# Reading a nanobody interface one side chain at a time

The target was a three-helix bundle dimerization domain-containing protein from Amycolatopsis.

Target sequence: MTDAHTIGDISSGQLEGRLAALTDRLARSYPAVPPDTVIRLVLNESGRFTYARVRSFVHILVERAARKQLDQRLTRS

Starting nanobody, numbered sequentially rather than by an antibody scheme: QVQLVESGGALVQPGGSLRLSCAASGFTISNKVLRWYRQAPGKEREWVAGMLGSGNPTSYEDSVKGRFTISRDDARNTVYLQMNSLKPEDTAVYYCNVDSDYSYWGQGTQVTVSS

Every structure and outcome here came from computational prediction, and none was measured in an experiment.

## CDR2 and its neighboring loops

The first step combined the binder swaps P57Y in CDR2 and D99E in CDR3, and predicted affinity was essentially unchanged. P57 had rested against target I39. The larger tyrosine kept that contact, reached target A20 and T23, and hydrogen-bonded to target D24. E99 retained the negative charge, the salt bridge to target R55 and the contact with target L15. The broader footprint brought no net benefit, so the starting design remained the parent, the running best on which each step was built.

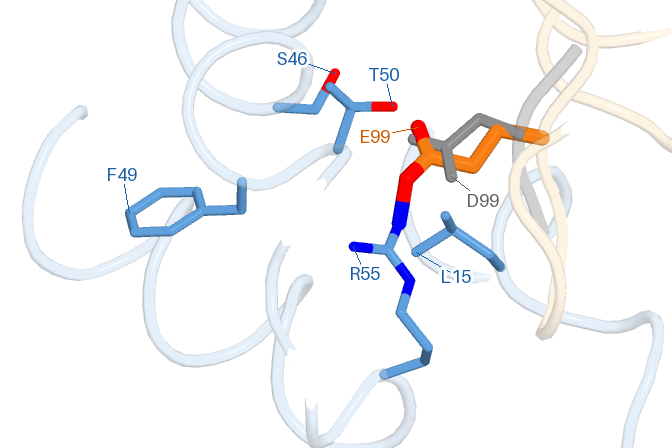
D99E near target L15 and R55, with the old side chain in gray, the new one in orange and target residues in blue. These views use one predicted model apiece and draw its polar contacts as dashes; the description keeps to bonds found in a majority of the models.

L52Y, in CDR2, ranked worse than the parent. The leucine had lain against target L19 and L43, a natural pairing of nonpolar side chains. Tyrosine still met both, touched target E16 and added a hydrogen bond to target T23. Those additions did not explain the decline, though a rigid ring with a polar tip may have suited this greasy patch less well.

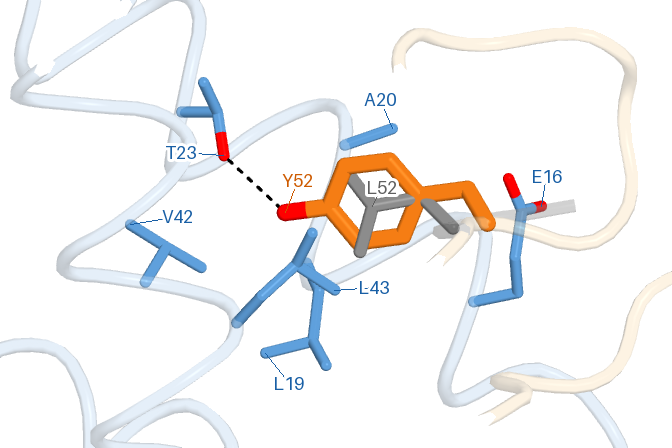
L52Y among target E16, L19, T23 and L43.

With T58M, farther along CDR2, the design ranked about level with the parent. Threonine only grazed target D36, I39 and L43, and methionine did the same. The longer, more hydrophobic side chain apparently found nothing new to bury itself against, and the swap was not kept.

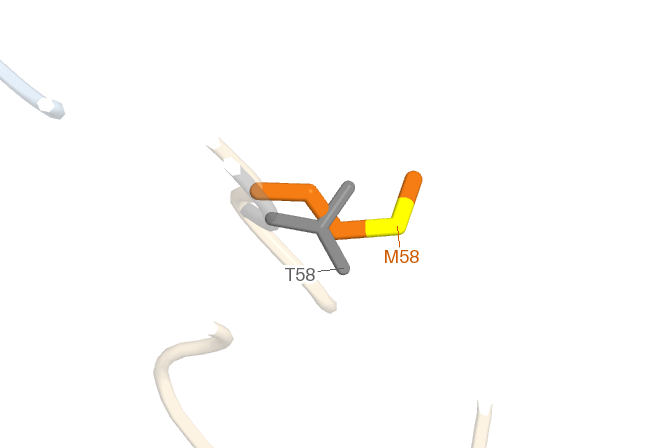
T58M, with no target residue near enough to be drawn.

The CDR1 swap N31G outperformed the parent in silico and was carried forward. Position 31 sat at the fringe of the interface, scarcely reaching target E16 either before or after, so the contacts left the gain unexplained. Glycine allows backbone angles that other residues find costly, and it may have let CDR1 settle more comfortably.

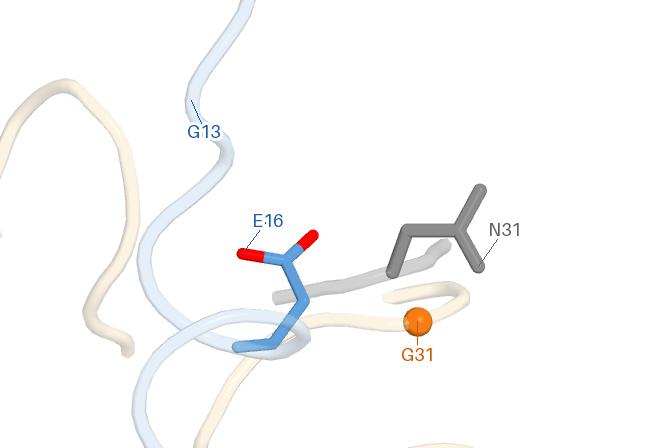
N31G with target G13 and E16.

Next, G55H and P57L entered CDR2 together, and predicted affinity was higher. G55 had made no lasting contact, whereas histidine hydrogen-bonded to target E16, whose carboxylate is a good acceptor. Leucine gave up proline's packing against target I39 and only skimmed the surface. Nearby, binder L52 gained contact with target E16 and A20, and the backbone of binder G53 bonded to that same glutamate. A closer fit around it was the likely benefit, although neither swap was tested alone. Both joined N31G in the parent.

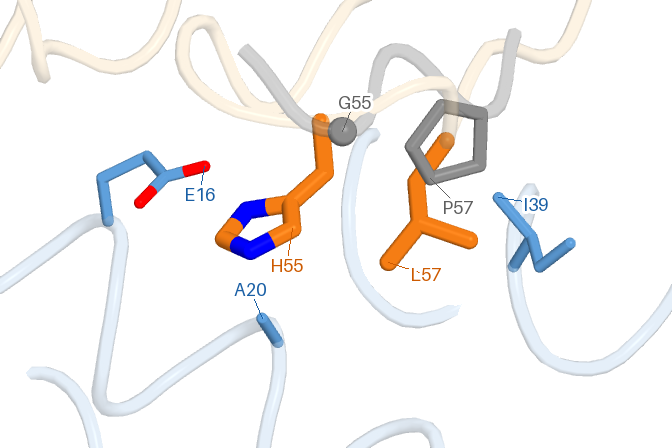
G55H and P57L beside target E16, A20 and I39.

## CDR3 and the far end of CDR2

S100P, in CDR3, was expected to reduce affinity sharply. The serine's backbone had hydrogen-bonded to target R55, and with proline the binder could not be placed reliably on the target. Because proline's ring restricts the backbone, it may have ruled out the loop shape that made this bond possible.

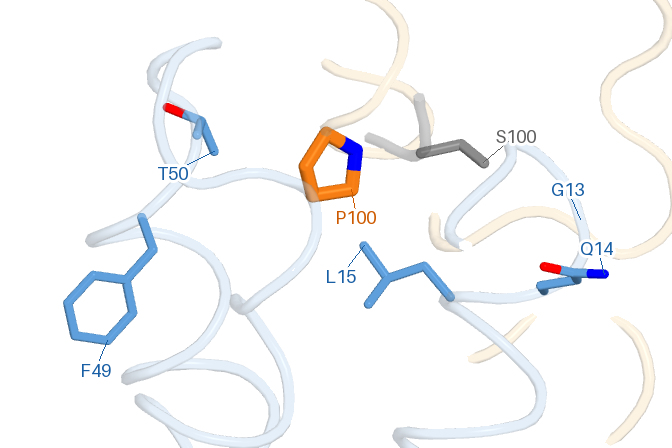
S100P with target G13, Q14, L15 and T50.

A step pairing K32R in CDR1 with S59D in CDR2 ranked far worse. K32 had hardly reached target E16, and arginine found target S12. S59 had hydrogen-bonded to target D36 while lying against target I39 and R40, but aspartate kept only the R40 contact. Binder W47 also came away from target R40 and L43, and binder R35 lost its bond to the target L43 backbone. Replacing a hydroxyl donor with a carboxylate next to an acidic partner plausibly unsettled this region, though K32R could have contributed.

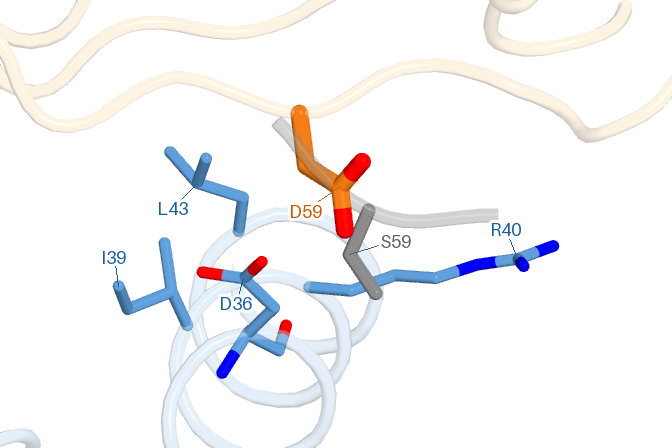
S59D facing target D36, I39, R40 and L43.

Predicted affinity was much lower after D99N. In the parent, this CDR3 aspartate touched target L15 and formed a salt bridge with target R55, while the variant yielded no trustworthy arrangement of the complex. Asparagine is nearly the same size but neutral. Since glutamate had been tolerated alongside P57Y, the negative charge seemed to matter more than the exact length.

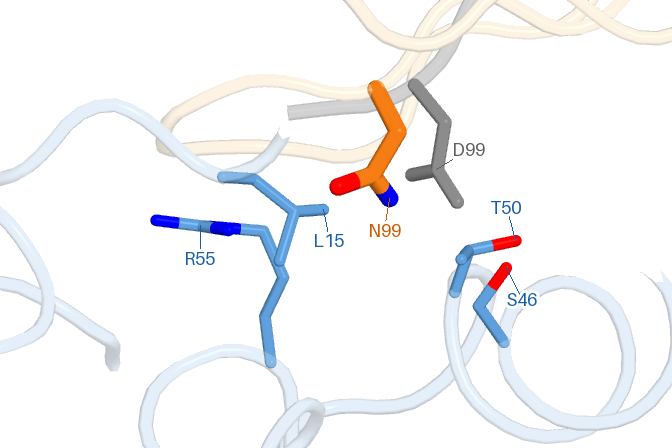
D99N near target L15, S46, T50 and R55.

S59K underperformed heavily in silico. Serine had fitted between target D36, I39 and R40, but the lysine complex was too uncertain for its contacts to be read. With an acid and a base both close by on the target, either charge on the binder risked repulsion. Taken with the step containing S59D, this suggested a site suited to a small, neutral hydrogen-bond donor.

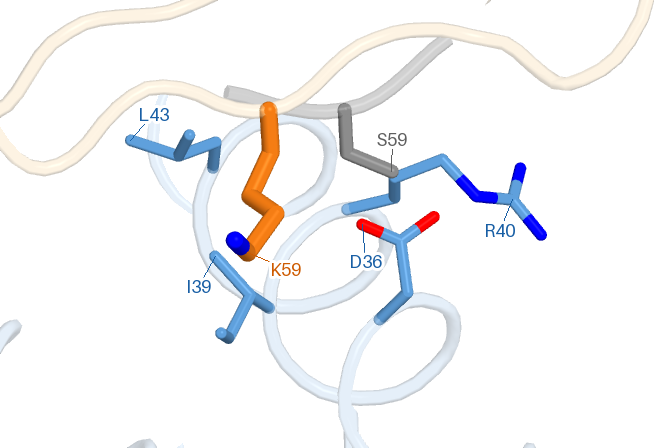
S59K alongside target D36, I39, R40 and L43.

At the base of CDR3, N97Y ranked far below the parent. Asparagine had just brushed target T50. Tyrosine packed against it, and binder Y37 gained contacts with target G47 and T50. Elsewhere, however, binder W47 lost its hold on target R40 and L43, and binder G53 lost its backbone bond to target E16. Replacing the asparagine appeared to disturb the fit well beyond its own neighborhood.

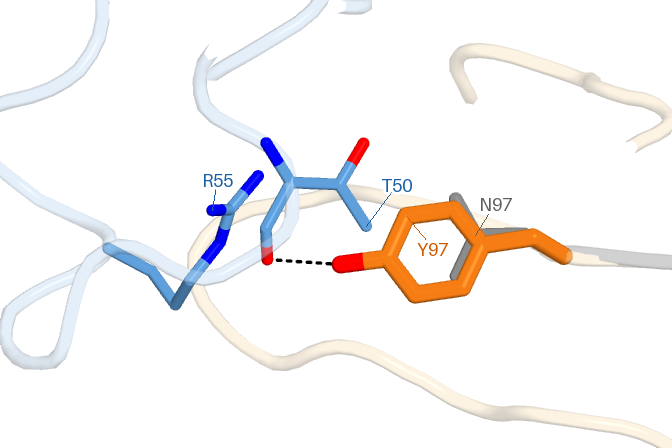
N97Y near target T50 and R55, with the old binder overlaid on the new pose.

N97I, at the same position, was expected to reduce affinity greatly. Isoleucine made no consistent target contact, yet binder R35 lost its packing against target G47 and binder S59 its hydrogen bond to target D36. An aromatic and an aliphatic replacement had now both disrupted other contacts, which suggested that the small polar amide helped support the shape of the binding face.

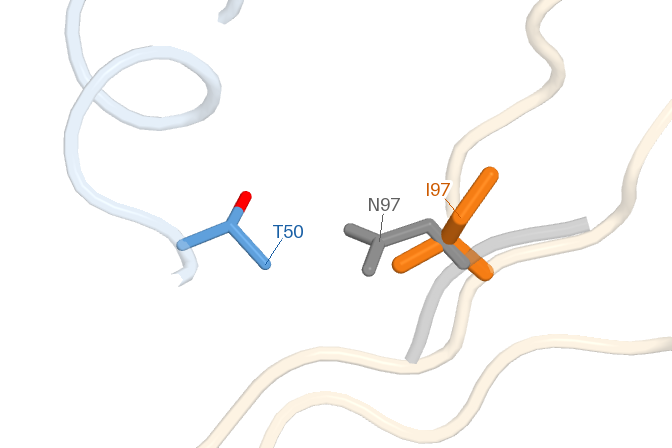
N97I with target T50.

## The face over the target helices and its rim

V33L in CDR1 and T58S in CDR2 together underperformed the parent in silico. Valine had nestled against target L15 and E16, and leucine extended that contact to target L19. Position 58 stayed marginal, while binder S59 gained a hydrogen bond to the backbone of target D36. Nothing in these contacts accounted for the decline, and this step alone could not separate the swaps. The pair was set aside.

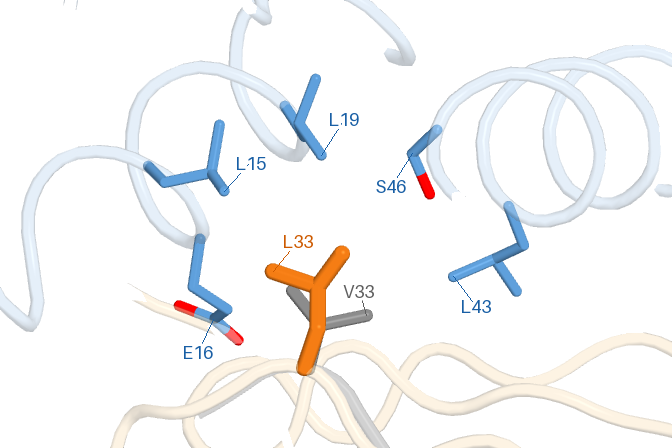
V33L among target L15, E16, L19 and L43.

D101E, in CDR3, left predicted affinity about where it was. Aspartate and glutamate both leaned on target S12, so this edge position seemed to have room for an extra methylene with the charge preserved. The parent kept its aspartate.

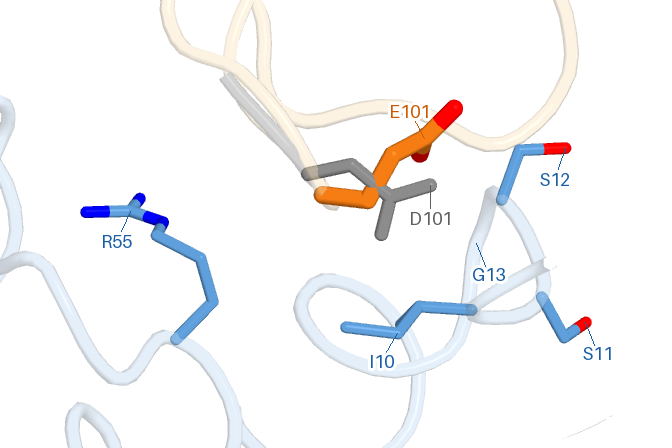
D101E beside target S11, S12, G13 and R55.

The design carrying M51Y in CDR2 ranked worse. Neither methionine nor tyrosine made more than glancing contact with target L43, so the interface offered no direct explanation. The bulky ring may have altered packing within the nanobody, next to binder L52.

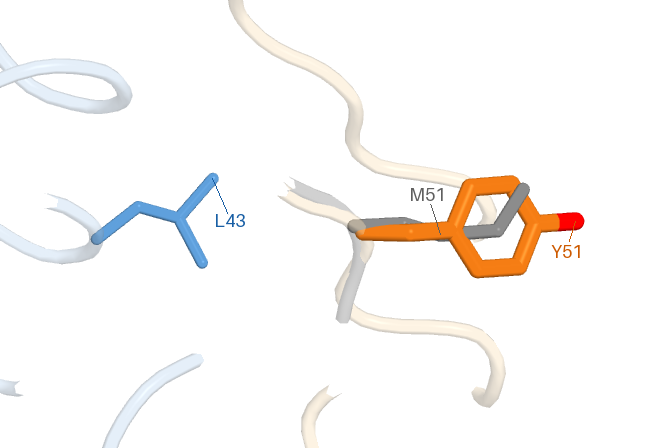
M51Y with target L43.

For V33Y, predicted affinity was far lower. Where valine had sat against target L15 and E16, tyrosine gave no dependable model of the complex. Both enlargements of position 33 had now appeared in poorer designs, consistent with a tight space that favored a compact nonpolar side chain.

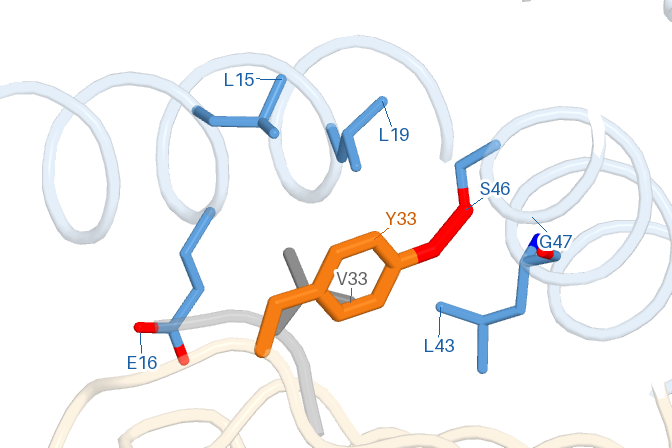
V33Y surrounded by target L15, E16, L19, L43 and S46.

S59W in CDR2 and S100Q in CDR3 were jointly expected to reduce affinity. Tryptophan lay against target D36 and R40 without serine's hydrogen bond, and position 100 traded its backbone bond to target R55 for a hydrogen bond to target N44. The binder shifted on the target: its V33 left target L15 and E16 for L43, and its R35 lost the bond to target S46. The new contacts apparently did not repay those lost, though neither swap could be singled out.

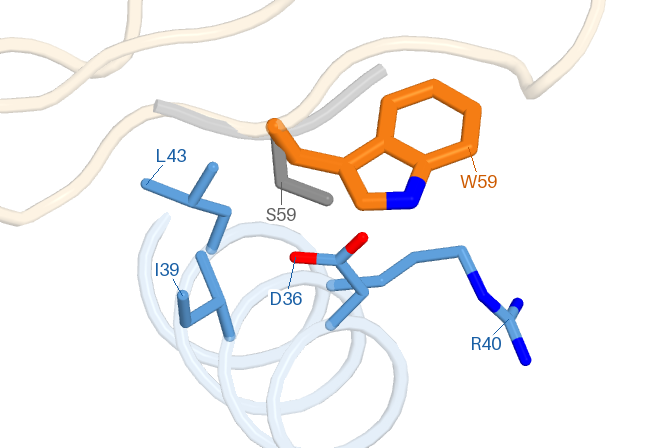
S59W against target D36, I39, R40 and L43.

T58S on its own ranked better and became part of the parent. Serine, like threonine, only skirted target D36, I39 and L43, so the contacts gave no reason for the gain. Methionine had made little difference here, and shedding a methyl while keeping the hydroxyl may have eased the local structure. The result also clarified the earlier pairing with V33L, made on the same parent, by pointing to the leucine as the liability.

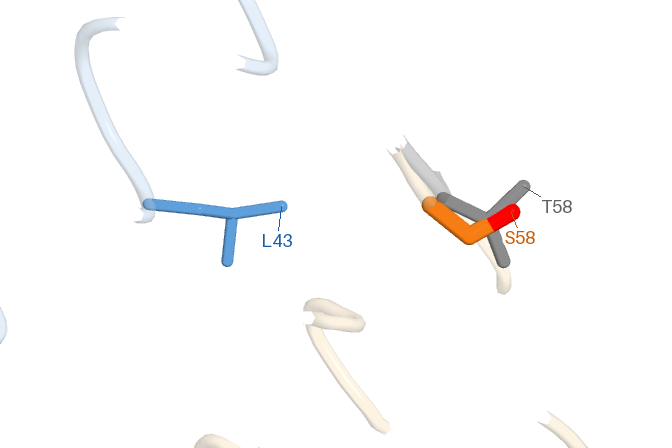
T58S near target L43.

## CDR1 and the tip of CDR3

R35F in CDR1, combined with S100D in CDR3, underperformed by a wide margin in silico. Arginine had hydrogen-bonded to target S46 and the backbone of target L43. Phenylalanine covered the same patch but could supply neither bond. Aspartate bonded to the backbone of target G13 and L15, replacing serine's bonds to target S12 and R55, and binder S59 lost its bond to target D36. Losing these polar anchors was a plausible cause, but the share of each swap remained unknown.

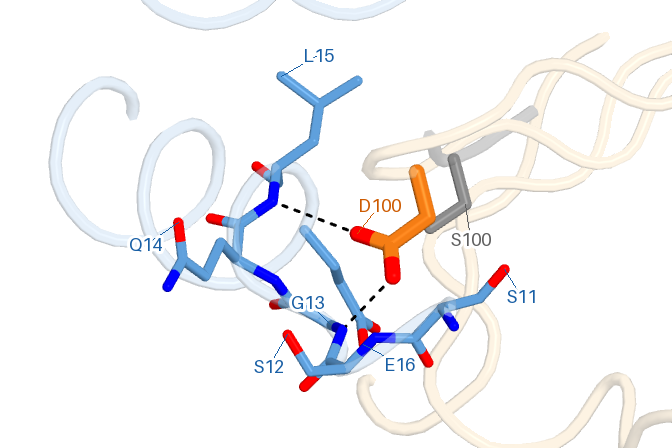
S100D along target S11, S12, G13 and L15.

D101Y, in CDR3, gave lower predicted affinity than the parent. Tyrosine left aspartate's contact with target S12 to lie against target G8, S11 and R55, and its backbone hydrogen-bonded to that arginine. Because glutamate had been tolerated, the loss of negative charge or the ring's bulk may have outweighed the added contact.

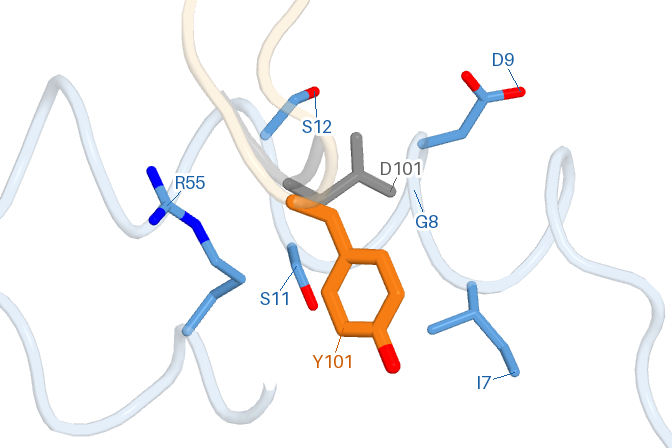
D101Y near target G8, S11, S12 and R55.

## The interface as a whole

The best design carried N31G, G55H, P57L and T58S. It ranked far better than the starting nanobody, and its interface was predicted with moderate confidence.

Final sequence: QVQLVESGGALVQPGGSLRLSCAASGFTISGKVLRWYRQAPGKEREWVAGMLGSHNLSSYEDSVKGRFTISRDDARNTVYLQMNSLKPEDTAVYYCNVDSDYSYWGQGTQVTVSS

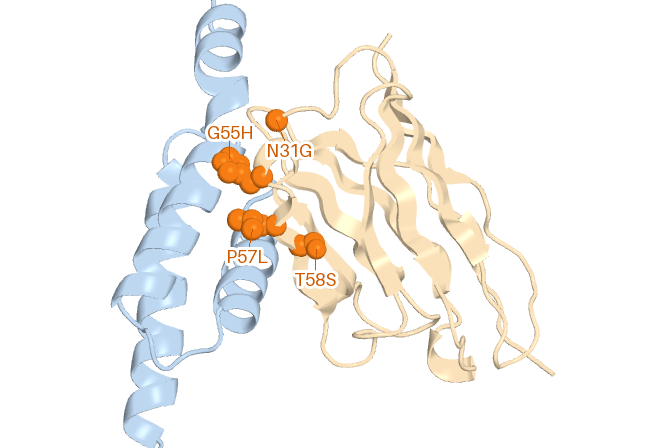
The final complex, with the target in pale blue, the binder in pale orange and the side chains changed from the start as orange spheres.

The predictions favored a binder that surrounded target E16 with hydrogen bonds from G53, S54 and H55, set a compact V33 against target L15, and laid an aliphatic L52 across target L19 and L43. They also favored an acid at binder position 99 for target R55, a small neutral donor at 59 for target D36, and serine at 100 with its backbone bond intact. Binder R35 supplied hydrogen bonds to target L43 and S46, though it was only changed in a pair. In the framework, W47 covered target R40, L43 and N44, K65 paired with target D36, and W105 met target T50; none of these was varied.

At the binder's margins, the predictions preferred glycine at 31 and serine at 58, with M51 and N97 left alone. They disfavored larger side chains at 33, tyrosine at 52 or 101, charge or bulk at 59, a neutral amide at 99 and proline at 100. Extra contact alone was a poor guide: the favored designs preserved the main polar anchors and used side chains that fitted the available space.